# Fitting a nanobody to a lysine-rich face of a WGR domain

One lysine near the end of a helix stands out on our target, a WGR domain protein from Leptospira. All three binding loops (CDRs) of the starting nanobody reach it, and so does the framework.

Target sequence: MKHYLTFQDDKSDKFWQIEVSENSFTVTYGKTGTSGQTQIKTFDDKEICLKEAKKLLSEKLKKGYVETDPPISSTSSDSSKKKTQLPQKLLFLKQNQK

Starting nanobody: QVQLVESGGGLVQAGGSLRLSCAASGRTIDDDTIGWFRQAPGKERDIVAAISGSGSYIYYADSVKGRFTISRDNAKNTVYLQMNSLKPEDTAVYYCNAENDDGYGPYGYDSWGQGTQVTVSS

Predicted structure:
């Protein structure tokens, strides 16, 4: 299980990622374009880990995060939209630079 | 880091109203998306409403749409949940939670305050 989410508005441009490996999940989060911070949570049971990971994912989606493609070195596999280097939020920030 | 204190709960009859407050201290929450969550006895916690820092994004669970209104007052560092037309199924402990842009993401996971009890009797 691996999901990459972003939230973007006129004040925010941030990401949140979760990856499940066995009985642990790893959350990485921060401002888009940075490496962010990483936290690992370990459980005694991988079924519990997966349940908790899915619950966090659902809560982030309901907070207005949207699933997007993570940054990649190749852009050919990202044909359904423009490069992530210019998300709609970043274009908006460039226009309202302070 | 940030500390959140929920208040405003109590016992109310069905059809009644309550306003919950989520007061933050330790840092400002102006840029944080704040969520209201609830956990009924024997059930897992559910998100019921959320509001982004700017107020540009608001979420309501289907079960509370049209009855609950989330708002924020950044000058008071506080988020509110106005609950109208309350039903017995709204009985739960209510919690608020903030994103922490500067720290570990337990805000959506494992660092919950005491909450505030809401009990709706018929």
């Amino acid at each position: 299980m691996k999901h990459y989410l972003t939230f973007q508005d006129d004040k925010s441009d941030k990401f949140w990622q979760i990856e499940v490996s066995e009985n642990s999940f790893t959350v990485t989060y921060g401002k888009t374009g940075t490496s962010g911070q990483t936290q690992i949570k370990t459980f005694d049971d991988k079924e519990i880990c997966l349940k908790e990971a899915k619950k966090l994912l659902s809560e982030k989606l309901k907070k207005g995060y949207v699933e997007t493609d993570p940054p990649i070195s190749s852009t050919s596999s990202d044909s359904s939209k423009k490069k992530t280097q210019l998300p709609q939020k970043l274009l908006f920030l460039k226009q309202n630079q302070k | 880091q940030v500390q959140l204190v929920e208040s405003g709960g109590g016992l109310v009859q069905a059809g009644g109203s309550l306003r919950l407050s989520c007061a933050a201290s330790g840092r400002t929450i102006d840029d944080d998306t704040i969520g209201w969550f609830r956990q009924a006895p024997g059930k897992e916690r559910d998100i019921v409403a959320a509001i982004s820092g700017s107020g540009s994004y608001i979420y309501y669970a289907d079960s509370v749409k049209g009855r609950f209104t989330i708002s924020r007052d950044n000058a008071k560092n506080t988020v509110y949940l106005q609950m109208n037309s309350l039903k017995p199924e709204d009985t739960a402990v209510y919690y608020c939670n903030a994103e922490n842009d500067d720290g570990y993401g337990p805000y959506g996971y494992d660092s919950w305050g005491q909450g505030t009890q809401v009990t709706v009797s018929s």

That residue is the target's Lys63, counting sequentially along each chain rather than by an antibody scheme. The site also includes helical Lys55, Glu59, Lys60 and Lys62, and neighbouring strands bearing Phe7, Asp9 and Lys14.

Every structure and binding effect here is computed, not measured. All substitutions are in the nanobody, and each mutant is built from and compared with the best design so far, the reference.

## 1. Would Tyr107→Ser with Gly108→Asp tighten or loosen the grip?

Tighten it, the prediction says, and both are kept. In CDR3, Tyr107 has no steady contact, while serine grazes the target's Gln39. Gly108 only brushes target Leu56, but aspartate forms a salt bridge with Lys60. The binder's Glu99 also gains a bridge to target Lys63. Acid among lysines makes sense, though neither substitution is tested alone.

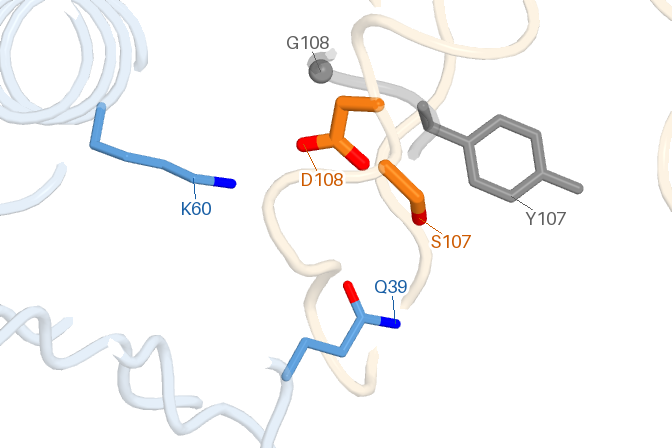
Tyr107→Ser and Gly108→Asp near target Gln39 and Lys60, with old side chains gray, new ones orange and target residues blue. Throughout, dashed lines are the polar contacts of just the one model drawn; the description keeps to bonds found in a majority of the models.

## 2. Does Ser52→Phe favour or disfavour binding?

It strongly disfavours predicted binding. This CDR2 serine lightly touches the target's Phe7 and Asp9, and with phenylalanine no reliable complex emerges. The ring probably needs more room than there is.

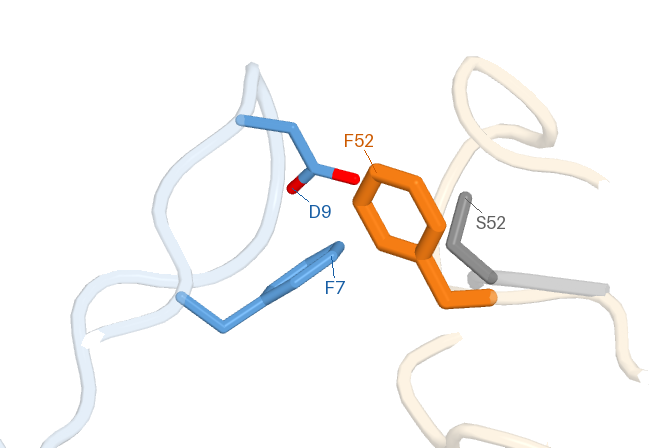
Ser52→Phe, overlaid on the earlier pose beside target Phe7 and Asp9.

## 3. Does Pro106→Gly compromise binding?

No, it is a predicted improvement and becomes the reference. Proline rests against the target's Phe25, Val27 and Gln39, whereas glycine merely skims Lys60. Meanwhile, the binder's Tyr109 settles against target Lys41. A more flexible CDR3 may be worth more than the lost packing.

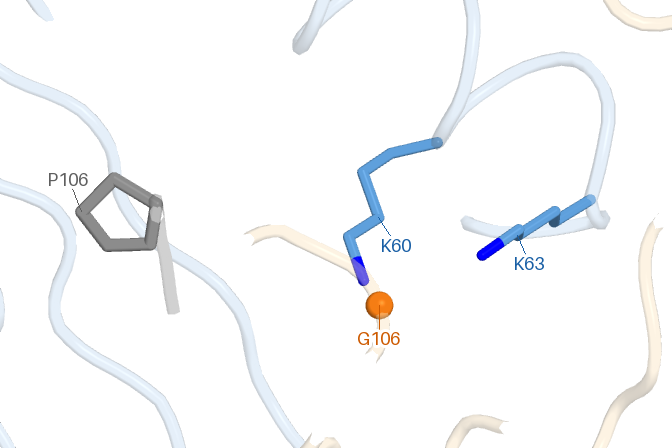
Pro106→Gly with target Lys60 and Lys63.

## 4. Is the mutant with Asn100→Asp and Gly106→Val predicted to bind better?

No, it is predicted to be worse. CDR3 position 100 keeps its backbone hydrogen bond to the target's Lys14, and valine adds packing on Val27, but the binder's Ser52 loses its packing on target Phe7. Either substitution could be responsible.

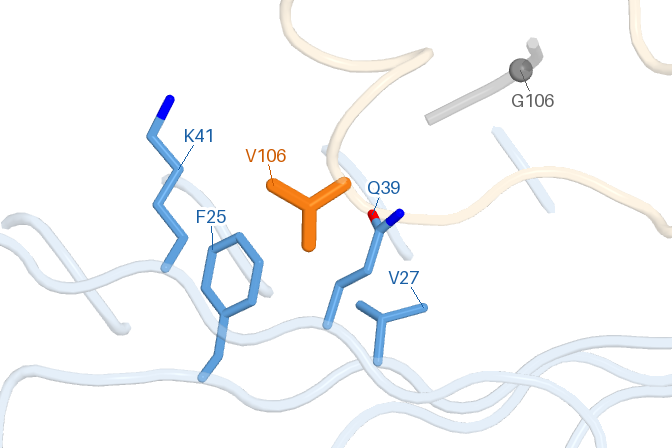
Gly106→Val near target Phe25, Val27, Gln39 and Lys41.

## 5. What do Tyr57→His, Glu99→His and Gly106→Gln do to affinity?

They sharply reduce predicted affinity, leaving no dependable pose. In the reference, CDR2's Tyr57 lies against the target's Phe7, Lys62, Lys63 and Gly64, while Gly106 hardly participates. CDR3's Glu99 bridges target Lys14, Lys60 and Lys63 and hydrogen-bonds to Tyr65. Losing that charge is a plausible cause, but three changes cloud the picture.

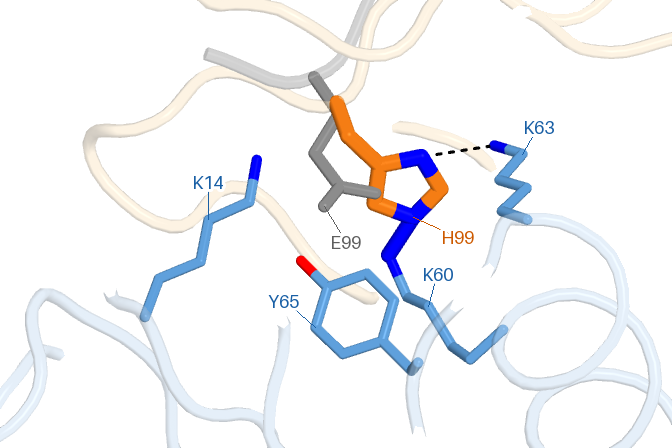
Glu99→His among target Lys14, Lys60, Lys63 and Tyr65.

## 6. Would Glu99→Asn, Tyr104→Arg and Tyr109→Lys tighten or loosen the grip?

Loosen it considerably, according to the model, and the pose moves. Neutral Asn99 only grazes the target's Lys60 and Lys63, with no salt bridges. Position 104 trades a faint touch on target Tyr29 for packing on Gln39, and 109 lets go of Lys41. Removing an acid and adding two bases likely suits this lysine-rich surface poorly.

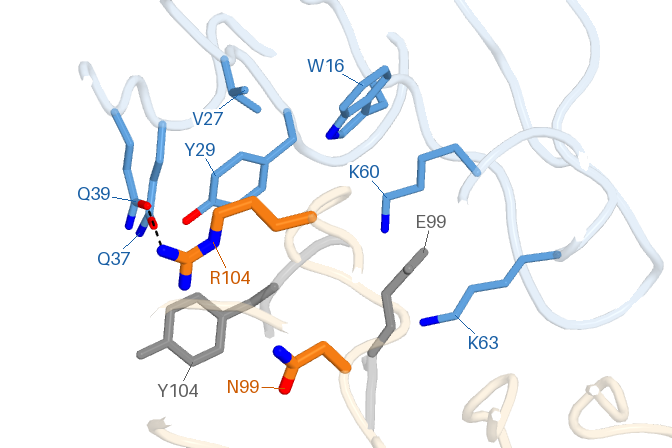
Glu99→Asn and Tyr104→Arg with target Trp16, Val27, Tyr29, Gln37, Gln39, Lys60 and Lys63.

## 7. Does Ser54→Leu favour or disfavour binding?

It disfavours binding in the prediction. This CDR2 serine hydrogen-bonds to the target's Asp9 and leans on Lys11. Leucine packs against Asp9, Asp10 and Lys11 but has no hydroxyl to offer. The pose shifts, and the binder's Glu99 loses its bridge to target Lys63. This charged turn seems to prefer a small polar partner.

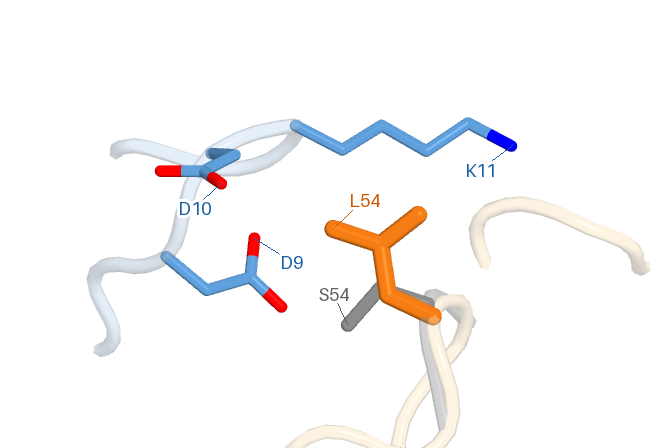
Ser54→Leu beside target Asp9, Asp10 and Lys11.

## 8. Does Tyr109→Gly compromise binding?

No, it is predicted to roughly match the reference, which stays. The ring's packing on target Lys41 gives way to glancing contacts with Val27 and Tyr29. The rest of CDR3 appears to compensate: Ser107 takes over target Lys41, and Gly103 and Asp108 make backbone hydrogen bonds to target Gln39 and Trp16, respectively.

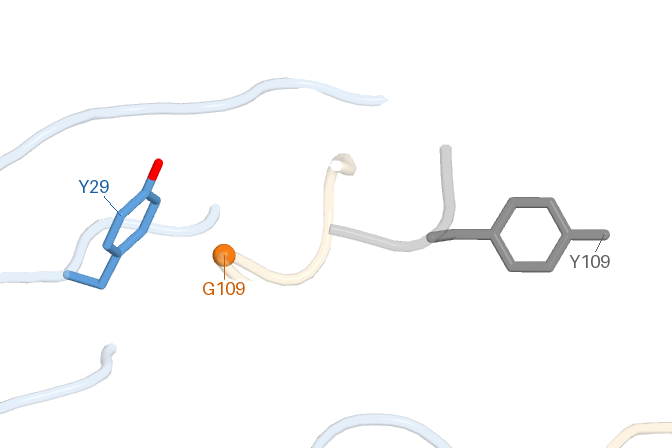
Tyr109→Gly near target Tyr29.

## 9. Is the mutant with Thr33→Arg, Asp102→Tyr and Gly103→Ala predicted to bind better?

No, it is predicted to be far worse, with no credible pose. CDR1's Thr33 normally packs on the target's Lys63, where arginine would bring like charges together. In CDR3, tyrosine removes Asp102's salt bridge to target Lys31, and alanine adds bulk near target Lys14 and Tyr29. Their separate effects are unknown.

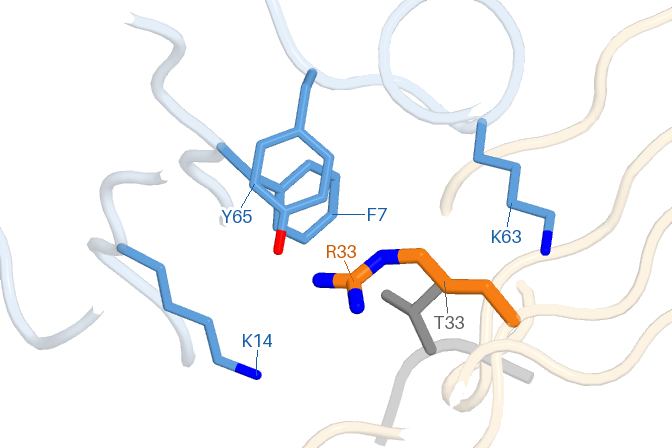
Thr33→Arg with target Phe7, Lys14, Lys63 and Tyr65.

## 10. What does Glu99→Gln do to affinity?

It greatly reduces predicted affinity, and no convincing complex forms. Glutamine has nearly glutamate's shape and can still hydrogen-bond, but cannot form salt bridges with the target's Lys14, Lys60 and Lys63. This lone substitution points to charge as the key, consistent with the histidine and asparagine mutants.

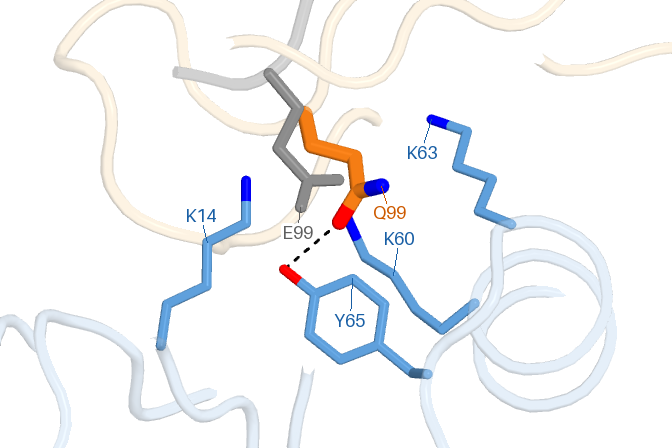
Glu99→Gln among target Lys14, Lys60, Lys63 and Tyr65.

## 11. Would Asp110→Pro tighten or loosen the grip?

The model expects it to loosen. Neither residue at this CDR3 position steadily contacts the target, yet the framework's Phe37 loses its packing on target Glu59 and Lys63. The effect looks indirect, perhaps through loop shape or lost negative charge.

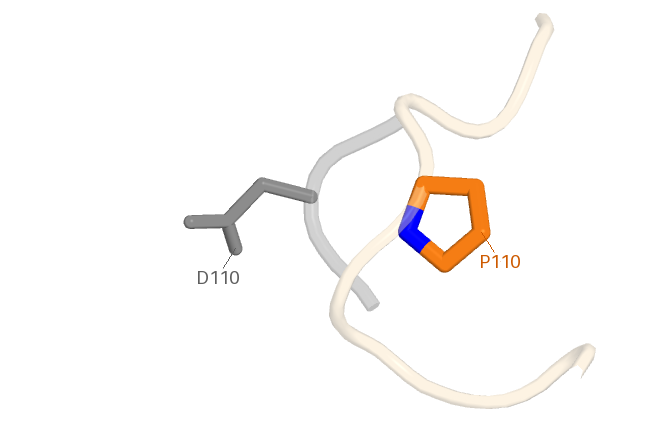
Asp110→Pro, with no target residue close enough to draw.

## 12. Does Asn100→Asp alone favour or disfavour binding?

It disfavours predicted binding. Asparagine's backbone hydrogen bond to the target's Lys14 fades to a light touch, and aspartate gains no salt bridge in this pose. The substitution may therefore explain some of mutant 4's decline.

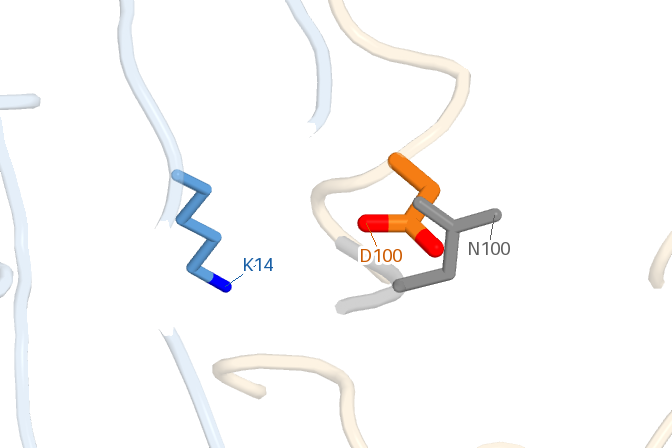
Asn100→Asp beside target Lys14.

## 13. Does Asp110→Thr compromise binding?

Yes, the prediction is weaker. Threonine, like aspartate, makes no lasting contact. The binder's Phe37 again comes off target Glu59 and Lys63, and its Ala50 leaves Lys63 too. Two different replacements faring alike suggest that the aspartate matters, rather than proline's stiffness alone.

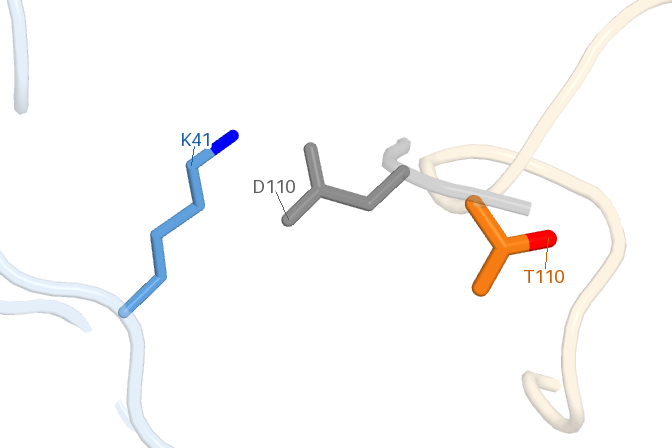
Asp110→Thr near target Lys41.

## 14. Is the mutant with Gly103→Lys and Gly106→Phe predicted to bind better?

No, it is predicted to bind less well. Position 103 keeps only its faint contact with the target's Tyr29, while Phe106 packs broadly on Phe25, Val27, Gln39, Lys41 and Leu56. However, the pose shifts and the framework's Arg45 loses its salt bridge to target Glu59. Extra packing may cost contacts elsewhere, though the added lysine could also be at fault.

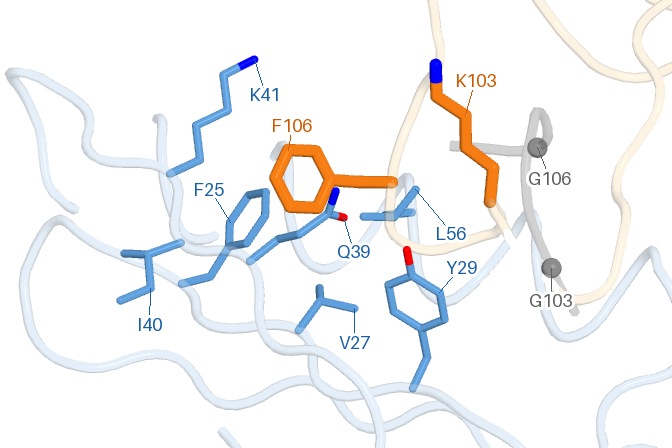
Gly103→Lys and Gly106→Phe with target Phe25, Val27, Tyr29, Gln39, Ile40, Lys41 and Leu56.

## 15. What do Ser56→Thr, Tyr59→Leu and Tyr104→His do to affinity?

Predicted affinity falls steeply. In CDR2, position 56 switches its hydrogen bond from the target's Asp9 to Asp10, and Leu59 scarcely reaches Lys62, which tyrosine packed against. His104, formerly a tyrosine grazing target Tyr29, bonds to Gln37 and the Lys31 backbone. The nanobody shifts, pulling its Thr33 off target Lys63 and its Phe37 off Glu59. The new bonds apparently cannot replace that hold on the helix.

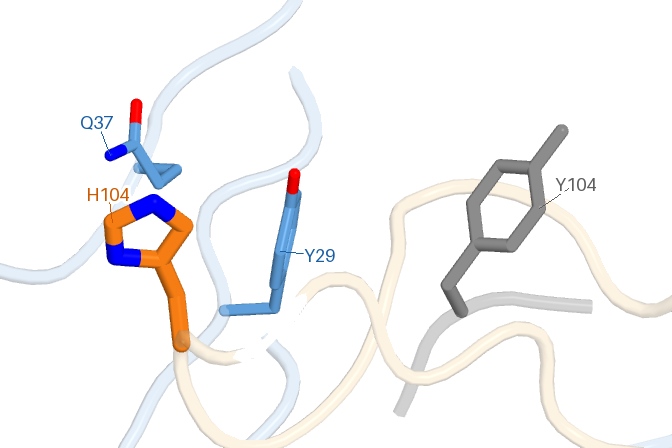
Tyr104→His near target Tyr29 and Gln37.

## 16. Would Asp30→Ser, Asn100→Asp and Tyr109→Gly tighten or loosen the grip?

Tighten it, by prediction, and all three carry forward. CDR1 position 30 still just brushes the target's Lys11, and Gly109 gives up packing on Lys41. In a shifted pose, Asp100 hydrogen-bonds to and packs on target Tyr29. The binder's Glu99 releases target Lys60 and Lys63, which Asp110 now bridges.

Alone, Asn100→Asp was unfavourable and Tyr109→Gly neutral. The glycine may let the loop place the aspartate better, but Ser30's contribution is untested.

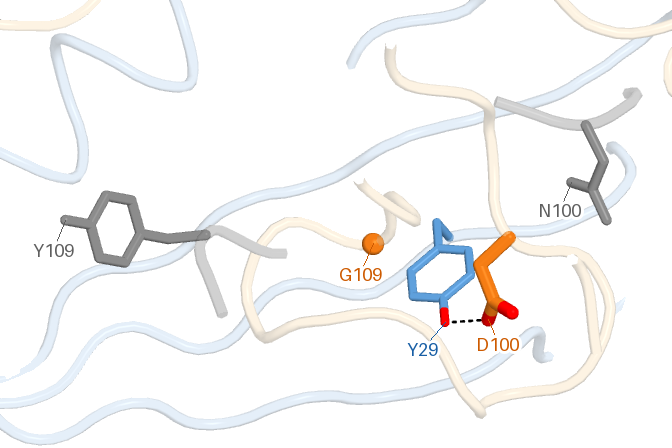
Asn100→Asp and Tyr109→Gly near target Tyr29.

## 17. Does Asp110→Gln favour or disfavour binding?

It disfavours binding in the model. Aspartate's salt bridges to the target's Lys60 and Lys63 shrink to a hydrogen bond with Lys63. The binder's Glu99 regains target Lys60, but Asp108 loses its backbone bond to target Trp16. Negative charge at 110 seems useful in both poses.

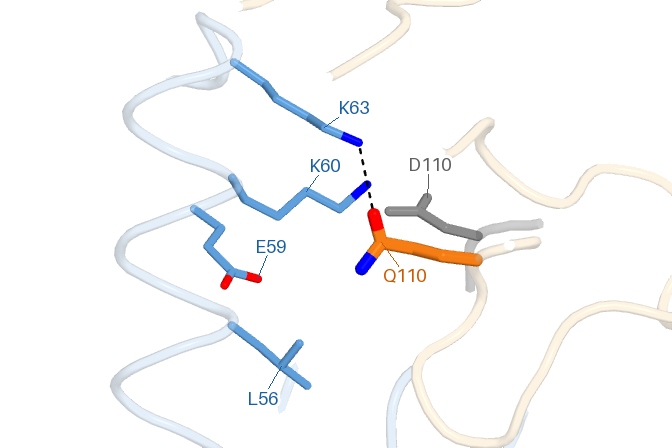
Asp110→Gln with target Leu56, Glu59, Lys60 and Lys63.

## 18. Does Tyr57→His compromise binding?

No, predicted binding improves, giving a new reference. Histidine keeps tyrosine's hydrogen bond to the target's Lys62 backbone, adds one to the Gly64 backbone, and packs on Phe7 as well as Lys63 and Gly64. The binder's Ser56 also regains target Asp9. A smaller ring with two nitrogens seems to suit the helix end, suggesting that mutant 5 suffered from its other substitutions.

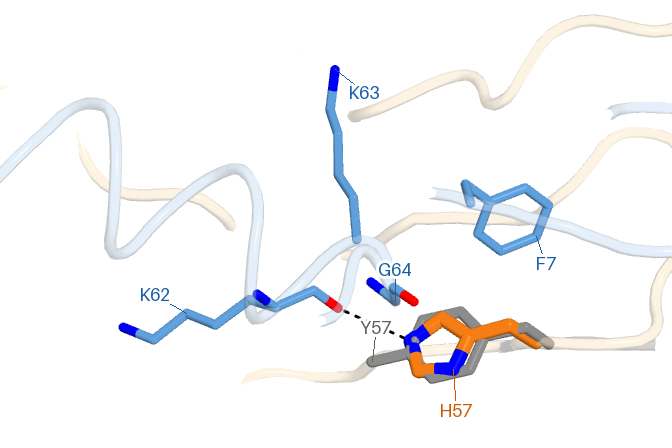
Tyr57→His with target Phe7, Lys62, Lys63 and Gly64.

## 19. Is the mutant with Asp101→Pro and Tyr104→Arg predicted to bind better?

No, it is predicted to be worse. Neither original CDR3 residue has a steady contact, nor does arginine. Proline packs on the target's Ser12 and makes a backbone bond with Asp13. Although the binder's Glu99 recovers two salt bridges, the shifted pose takes His57 off target Phe7 and Asp100 off target Tyr29, which may outweigh the gains.

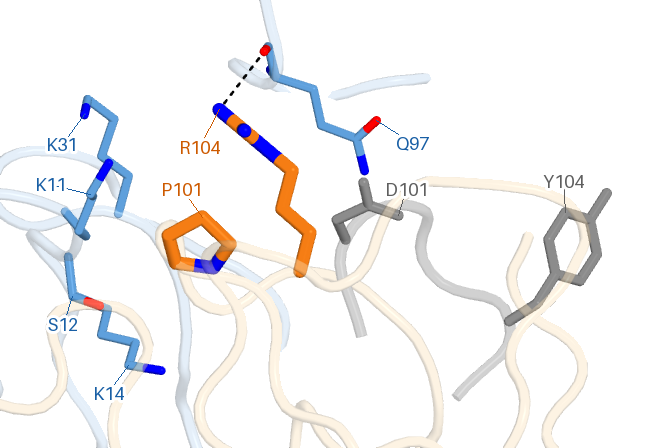
Asp101→Pro and Tyr104→Arg with target Lys11, Ser12, Lys14, Lys31 and Gln97.

## The best design and what this target wants

Mutant 18 is the best overall, with a confidently modelled interface and far better predicted binding than the start. It carries Asp30→Ser, Tyr57→His, Asn100→Asp, Pro106→Gly, Tyr107→Ser, Gly108→Asp and Tyr109→Gly.

Final nanobody: QVQLVESGGGLVQAGGSLRLSCAASGRTISDDTIGWFRQAPGKERDIVAAISGSGSHIYYADSVKGRFTISRDNAKNTVYLQMNSLKPEDTAVYYCNAEDDDGYGGSDGDSWGQGTQVTVSS

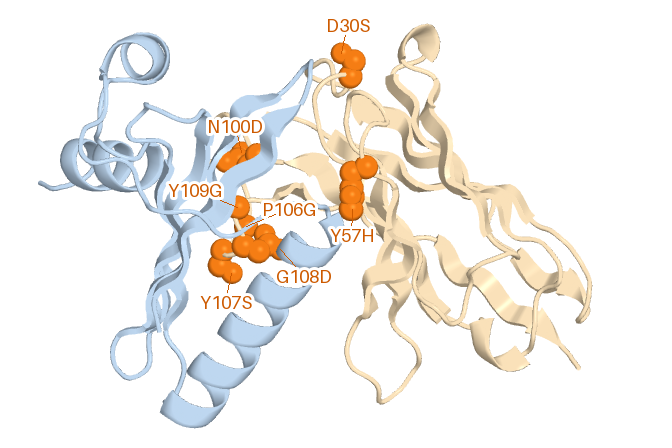
The final complex, with the target pale blue, the binder pale orange and side chains that differ from the start as orange spheres.

The predictions favour well-placed acids in CDR3: Glu99 against the target's Lys14 and Tyr65, and Asp110 against Lys60 and Lys63. They favour glycine at binder position 106, while Asp100 and Gly109 help only as part of a combination. In CDR2, they favour small serines at 52 and 54, facing target Phe7 and Asp9, and histidine at 57 to bond with the backbone at the helix end.

The best model also holds the target's helix through the binder's Thr33 and Phe37 on Lys63, Tyr59 on Lys62, and Arg45 on Glu59. Avoid neutralising binder positions 99 or 110 or putting bulk at 52 or 54. Be wary of added positive charge, which appears only in combinations predicted to be weaker, and of new packing that disturbs the hold on the helix.